# Side-chain changes in a minibinder against a Thiomicrospira thiol reductase

The target is a glutathione-dependent thiol reductase from Thiomicrospira.

Target sequence: MILYGIANCDTVRKAKKLLEQAAHPFRFHDFRKEGLTPTMIQAWLAYADYSQLINKRSTTWKGLNESEQQAIESQDLERVCQHPTLIKRPLLDTGSKLLIGFNASEYQSL

Starting binder sequence: SIQEVKEDIARHQRRARELAQELIELAKAGKTGSKEFERTLRRYINIMGAIMELKRELHRLQNQ

Structure prediction before any mutation:
């Protein structure tokens, strides 16, 4: 399994703790240390719809100008990668599905 | 790292095989015109694109 996010995020810390307590082997991918690429987003789109991945309630989204917002709504993946805090966190790639955001019951049913 | 890219390719190849099997089952059921088939095909195209780019990245890392 691969857990994606930002290391200092509370929901990411909760997800890590649950995975470790259940002894689920996983790799953590930190967007700030390891980056976010269009290839990663393409892989997530094999499991989820694009609108599920983008946090339009974030301060990042609200700080974008209209041109940037339009590009992101039109699935300009390179533009999304310039603003990794747009991606809902955590993401857990289980190998068979993608868990979006932190929900304890979803993680406990792994 | 080279190992991380290899692991990602293998994982995505497994997902691609699952999607290909779903497409086959939908075709056998006569559902090639369905929304379900189109969604599965779109997901298959996405994962195959990701695999292709990761294989290019692996090649670059191995030839540095």
């Amino acid at each position: 399994m691969i857990l994606y996010g930002i290391a200092n995020c509370d929901t990411v810390r909760k997800a890590k703790k649950l995975l470790e307590q259940a002894a689920h082997p996983f790799r953590f991918h930190d967007f700030r240390k390891e980056g976010l690429t269009p290839t990663m987003i393409q892989a997530w789109l094999a499991y989820a719809d694009y609108s599920q991945l983008i946090n339009k309630r974030s301060t990042t989204w609200k700080g974008l100008n209209e041109s940037e917002q339009q590009a992101i709504e039109s699935q300009d993946l390179e533009r999304v990668c310039q603003h990794p805090t747009l991606i809902k966190r955590p993401l857990l790639d289980t190998g068979s599905k993608l868990l979006i955001g932190f929900n304890a019951s979803e993680y406990q049913s792994l | 790292s080279i190992q991380e890219v290899k692991e990602d390719i293998a994982r995505h190849q497994r997902r691609a095989r699952e999607l290909a099997q779903e497409l086959i089952e939908l075709a056998k059921a006569g559902k090639t015109g369905s929304k379900e088939f189109e969604r599965t095909l779109r997901r298959y195209i996405n994962i195959m694109g990701a695999i292709m780019e990761l294989k290019r990245e692996l090649h670059r890392l191995q030839n540095q």

All structures and outcomes here come from computation, not from measurement.

## Around the target's T39–D49 stretch

Relative to the starting binder, our first running best, I47E makes the predicted interaction much weaker. I47, on binder helix 2, rests against target A43 and A46, and with glutamate there the binder has no reliable placement. The likely cost is burying a charge against alanine methyl groups, which cannot replace the water it gives up.

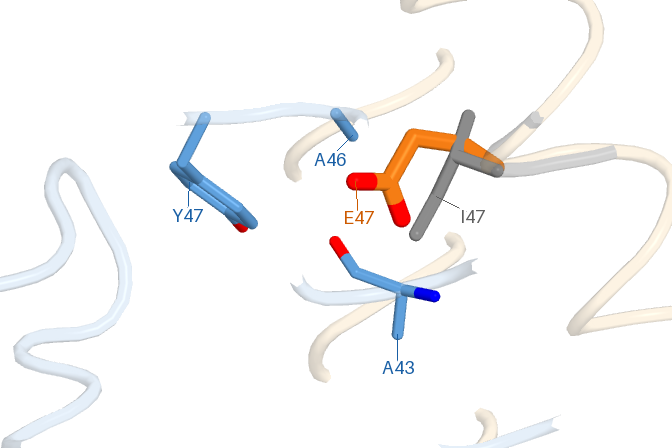
I47E laid onto the earlier design's pose, with the old side chain gray, the new one orange, and target A43, A46 and Y47 blue. Dashes in these pictures mark polar contacts in a single prediction; a bond that most other predictions lack is treated as absent in the text.

The predicted affinity of the A50L variant comes out behind that of the running best. Binder A50, a turn further along helix 2, sits against target A43. The leucine complex is too uncertain to read contacts from, but the helices may approach too closely here to take a larger side chain.

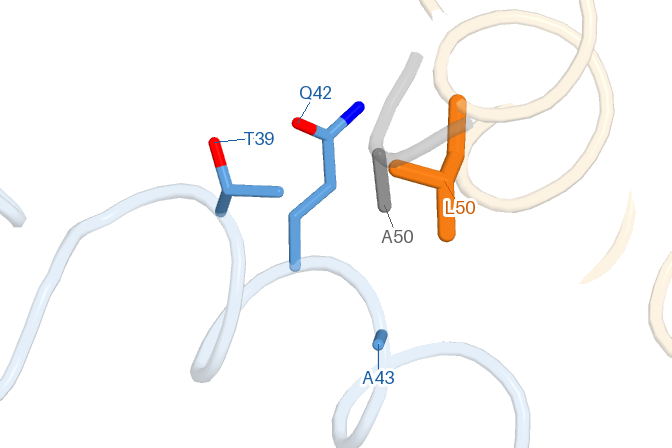
A50L beside target T39, Q42 and A43.

When R15M is modeled, the complex is strongly destabilized. R15, on binder helix 1, hydrogen-bonds to the backbone of target A46 and lies against target Y47. Methionine yields no convincing bound arrangement. It keeps a long, flexible chain but cannot donate a hydrogen bond, which suggests that the guanidinium group matters.

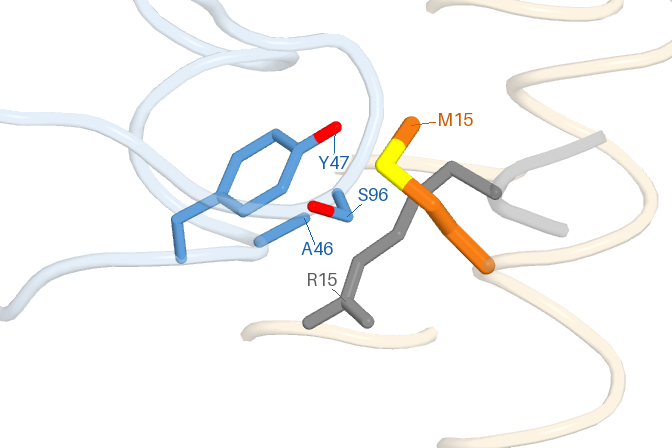
R15M with target A46, Y47 and S96.

Versus the running best, A50N is predicted to bind far worse. Alanine's contact with target A43 gives way to an ill-defined interface. Asparagine is both larger and more polar, and its amide probably finds neither room nor hydrogen-bond partners there.

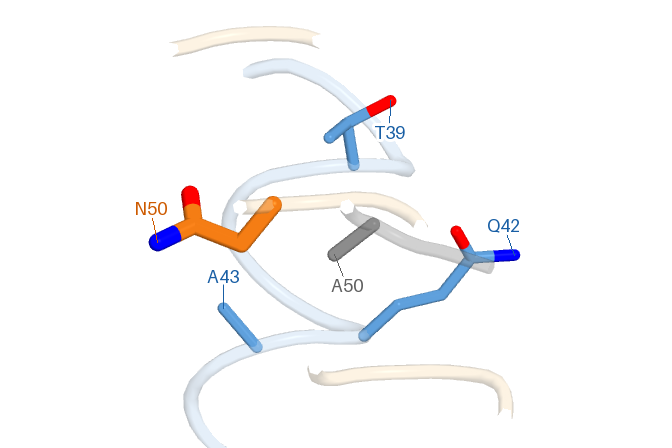
A50N near target T39, Q42 and A43.

The R43V mutant is expected to bind much less avidly than the running best. Binder R43 extends from helix 2 across target A46 and Y47 and forms a salt bridge with target D49. The valine variant cannot be placed with confidence. A short, beta-branched side chain may fail to cover this patch, and it also suits a helix less well.

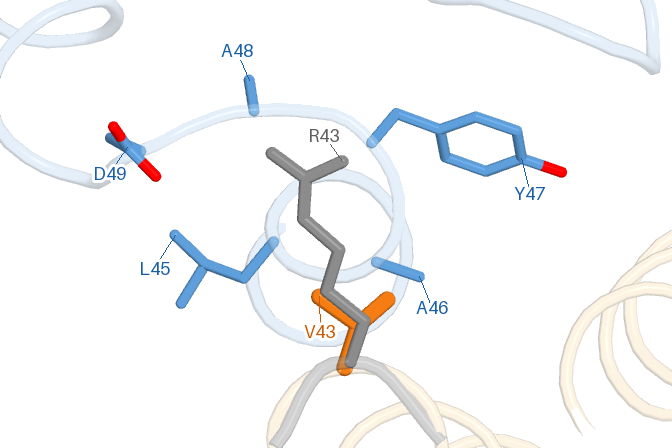
R43V superimposed on the earlier design's pose, with target residues L45 through D49.

Relative to the running best, A50S weakens the computed interaction. Serine adds only a hydroxyl to the methyl that touches target A43, yet the binding geometry becomes uncertain. I infer that this position cares about polarity as well as size.

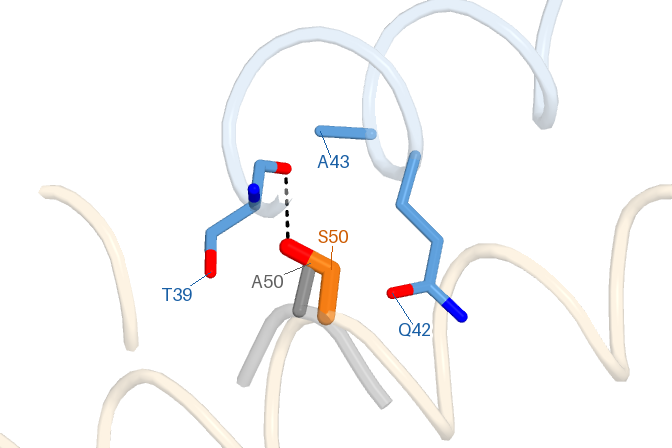
A50S alongside target T39, Q42 and A43.

In predicted affinity, R15L falls far behind the running best. No trustworthy contacts replace those arginine makes with target A46 and Y47. Leucine could in principle lie against a tyrosine ring, so hydrophobic contact alone seems a poor substitute for arginine's reach and backbone hydrogen bond.

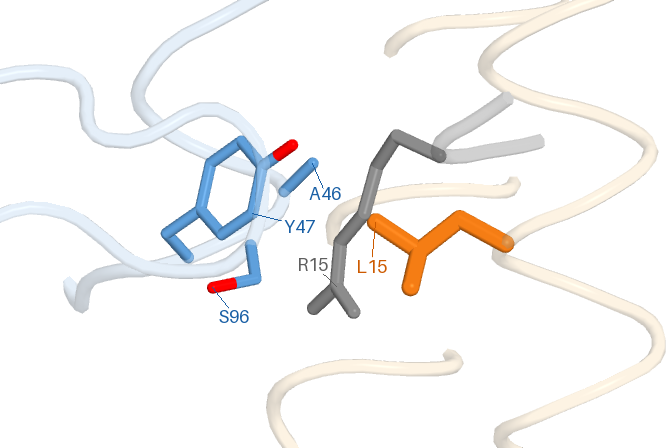
R15L next to target A46, Y47 and S96.

Modeling R15E greatly destabilizes the complex and leaves the binder's position unresolved. The backbone carbonyl of target A46, arginine's partner, needs a donor. Glutamate offers only acceptors and a negative charge, a plausible mismatch at the carbonyl-rich end of a target helix.

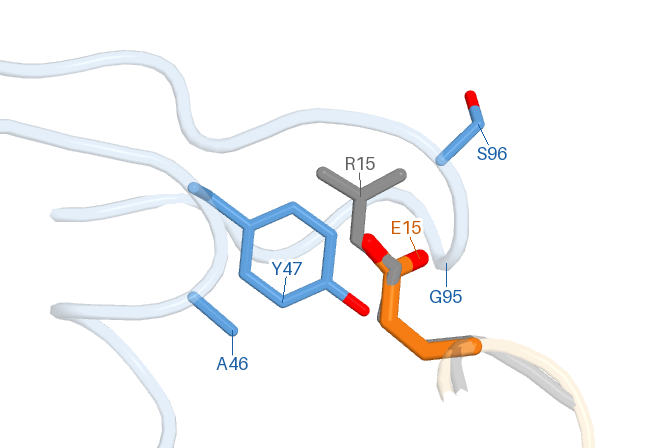
R15E overlaid on the earlier design's pose, with target A46, Y47, G95 and S96.

## The binder's loop and second helix

Versus the running best, G33E is predicted to bind about equally well. Position 33 is in the loop between the binder's helices, where neither glycine nor glutamate makes lasting contact with the target. That presumably explains the indifference, and the mutation is not kept.

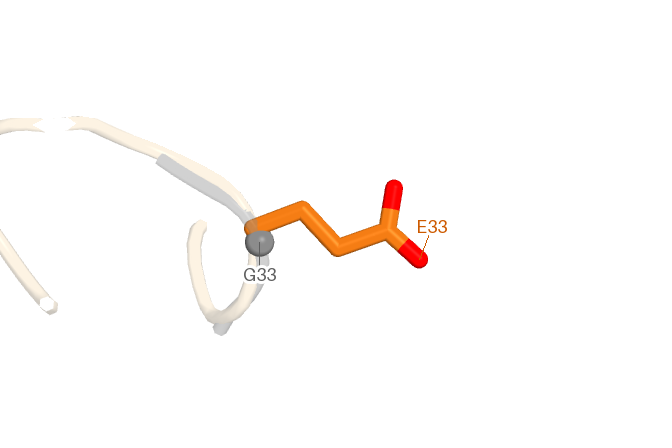
G33E with the old binder laid onto the new pose and no target residue close enough to draw.

The I47K mutant is expected to bind less avidly than the running best. Where isoleucine covers target A43 and A46, lysine gives no dependable model of the interface. The loss is smaller than with glutamate, perhaps because lysine's methylene chain is partly hydrophobic, but neither charge appears to suit this surface.

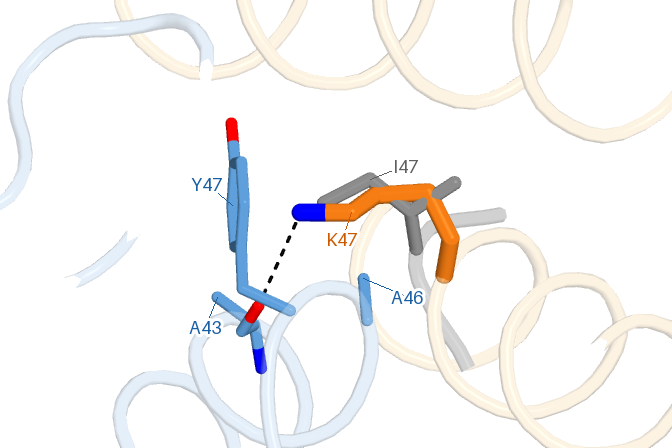
I47K with target A43, A46 and Y47.

Relative to the running best, N46Q leaves the predicted interaction essentially unchanged. On binder helix 2, asparagine and glutamine both touch target L45, so the extra methylene seems to be accommodated without adding anything. The starting sequence remains the running best.

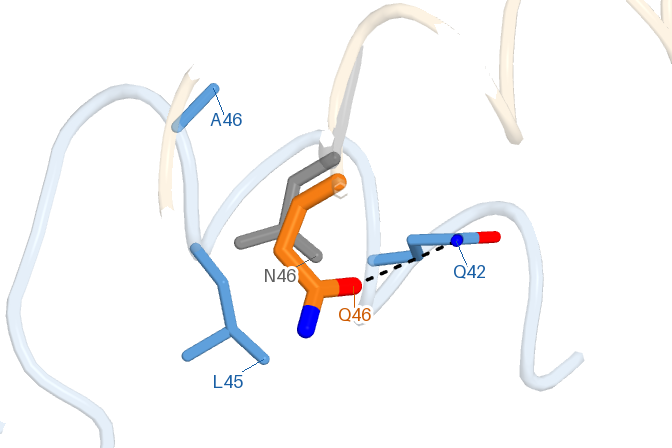
N46Q beside target Q42, L45 and A46.

## The target strands at I2 and D93

The predicted affinity of the R11H variant comes out far ahead of the running best. On binder helix 1, R11 touches target I2 and forms a salt bridge with target D93. Histidine keeps the I2 contact, and both packs against D93 and hydrogen-bonds to it. A compact ring may fit these strands more snugly, with less flexibility to lose on binding, and that seems to outweigh the lost ion pair. R11H is carried forward.

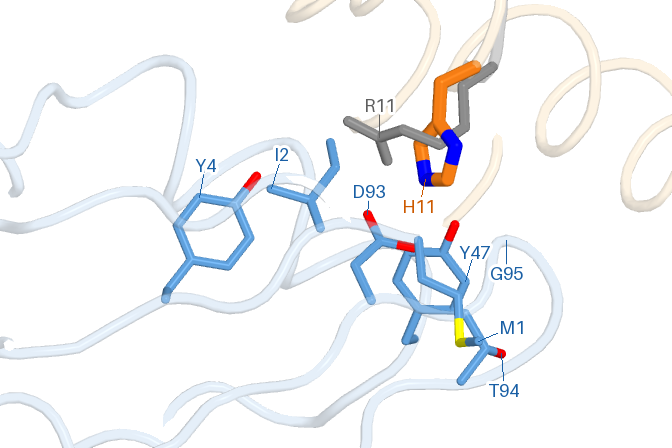
R11H among target residues including I2, Y4, Y47 and D93.

## The target helix and the A48–D49 loop

When A50Y is modeled on the new running best, the complex is severely destabilized. Alanine fits against target A43, whereas tyrosine leaves the binder without a credible docking position. Its ring is probably too bulky for the gap, in keeping with a site that prefers something small and nonpolar.

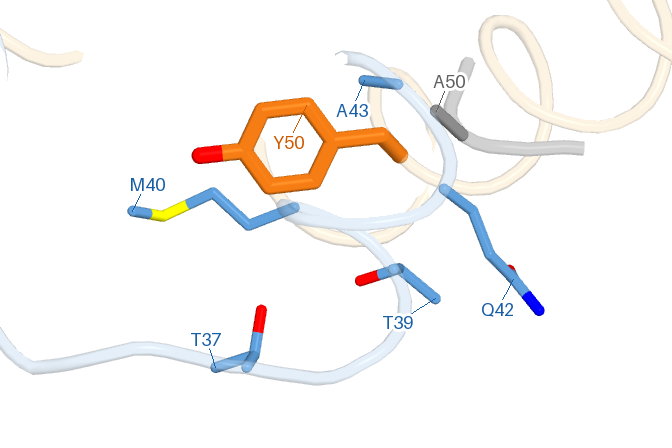
A50Y with target T37, T39, M40, Q42 and A43.

Versus the running best, R43K binds about equally well in the prediction. In this background binder R43 lies across target A46 and Y47, hydrogen-bonds to the Y47 backbone and pairs with target D49. Lysine retains only the A46 contact, and binder N46 also loses touch with target Q42. The contacts do not explain why this costs so little, though the result suggests the salt bridge is dispensable. Lysine is not adopted.

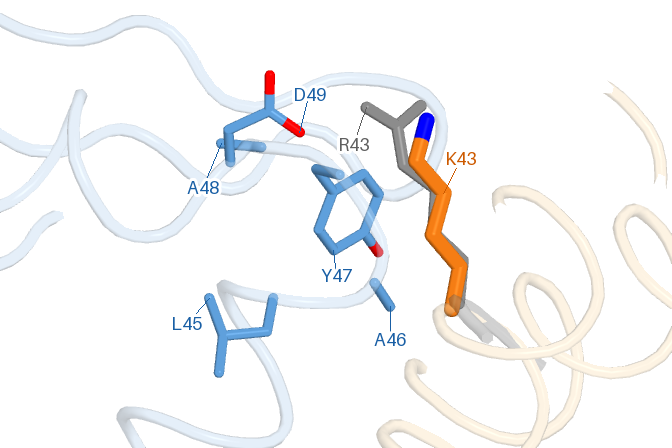
R43K alongside target residues L45 through D49.

The R15A mutant is expected to bind far less avidly than the running best. Alanine can neither supply the side-chain hydrogen bond to target A46 nor match arginine's reach toward target Y47, and no well-defined complex emerges. Since so small a residue is unlikely to clash, the losses at this position probably reflect the missing arginine interactions.

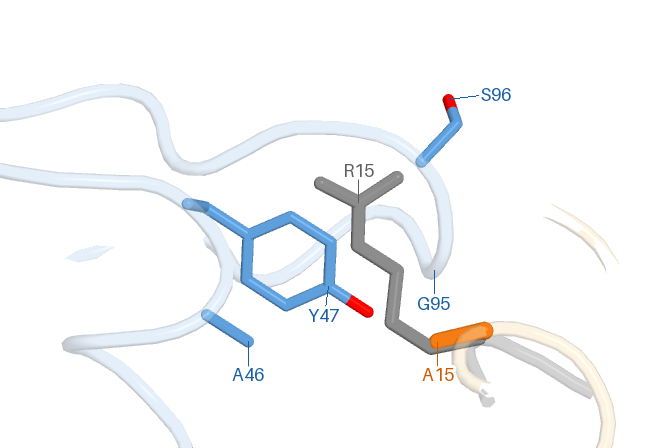
R15A near target A46, Y47, G95 and S96.

Relative to the running best, R43F makes the predicted interaction stronger. Phenylalanine gives up arginine's bonds to the target's Y47 backbone and D49, but extends the packing from target A46 and Y47 to L45 and A48 as well. Meanwhile binder R39 and R42 form salt bridges with target D49, and binder E18 gains a hydrogen bond to target S96. The broad ring plausibly covers this patch as valine could not, although the new polar contacts may share the credit. R43F joins R11H in the running best.

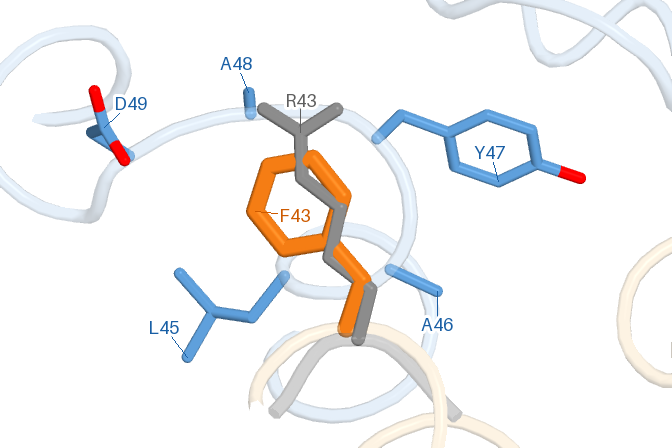
R43F with target L45, A46, Y47, A48 and D49.

## The target strand at R27

Set against the running best, the E4I variant comes out ahead in predicted affinity. E4, near the start of binder helix 1, leans on target R27 but also lies close to the like charge of target E34. Isoleucine keeps the R27 contact without that charge. The gain may come from relieved repulsion, from a better match to arginine's aliphatic stem, or from both. E4I is kept.

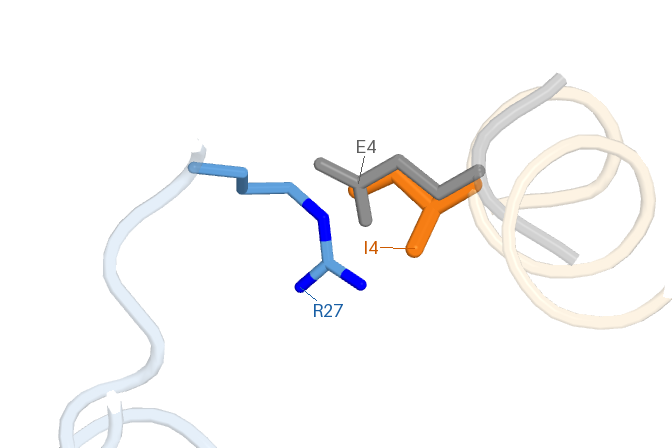
E4I beside target R27.

## The whole interface

The best design overall is E4I/R11H/R43F, which has a confidently modeled interface and is predicted to bind far better than the start.

Final binder sequence: SIQIVKEDIAHHQRRARELAQELIELAKAGKTGSKEFERTLRFYINIMGAIMELKRELHRLQNQ

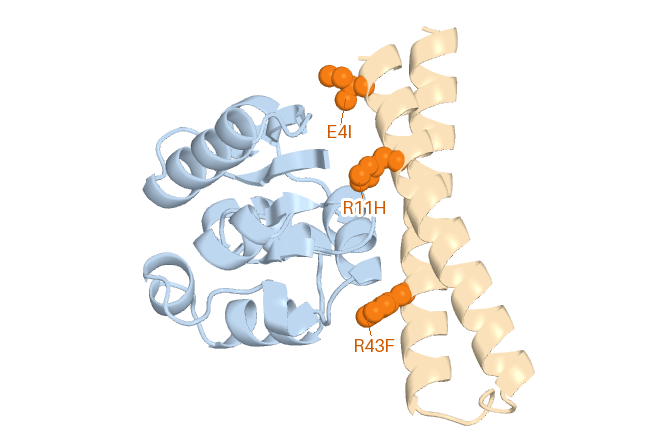
The final complex, with the target pale blue, the binder pale orange and the E4I/R11H/R43F side chains as orange spheres.

Along the target helix, the predictions favor close nonpolar packing: binder I47 over target A43 and A46, a small alanine at binder position 50, and an aromatic ring at binder position 43 over target A46 to A48. Binder N46, where glutamine also serves, meets target Q42 and L45. Binder H12 touches target A43 and binder E53 and L54 touch target T39, but no variant tests those positions.

Among the polar contacts, the predictions favor arginine at binder position 15, which in the final model hydrogen-bonds to the backbones of target A46 and S96, and histidine at binder position 11, against target I2 and D93. Beside target R27 they prefer isoleucine to glutamate at binder position 4. Salt bridges from binder D8 to target R27 and from binder R42 to target D49 are present, as is the hydrogen bond from binder E18 to target S96, though their individual worth is untested.

On the binder, the predictions argue against a charge at 47, added bulk or polarity at 50, a short branched residue at 43, and nonpolar or acidic replacements for R15. They also suggest that a salt bridge need not be preserved for its own sake: at binder positions 11 and 43, a ring that packs against the target is favored over an arginine that pairs with it.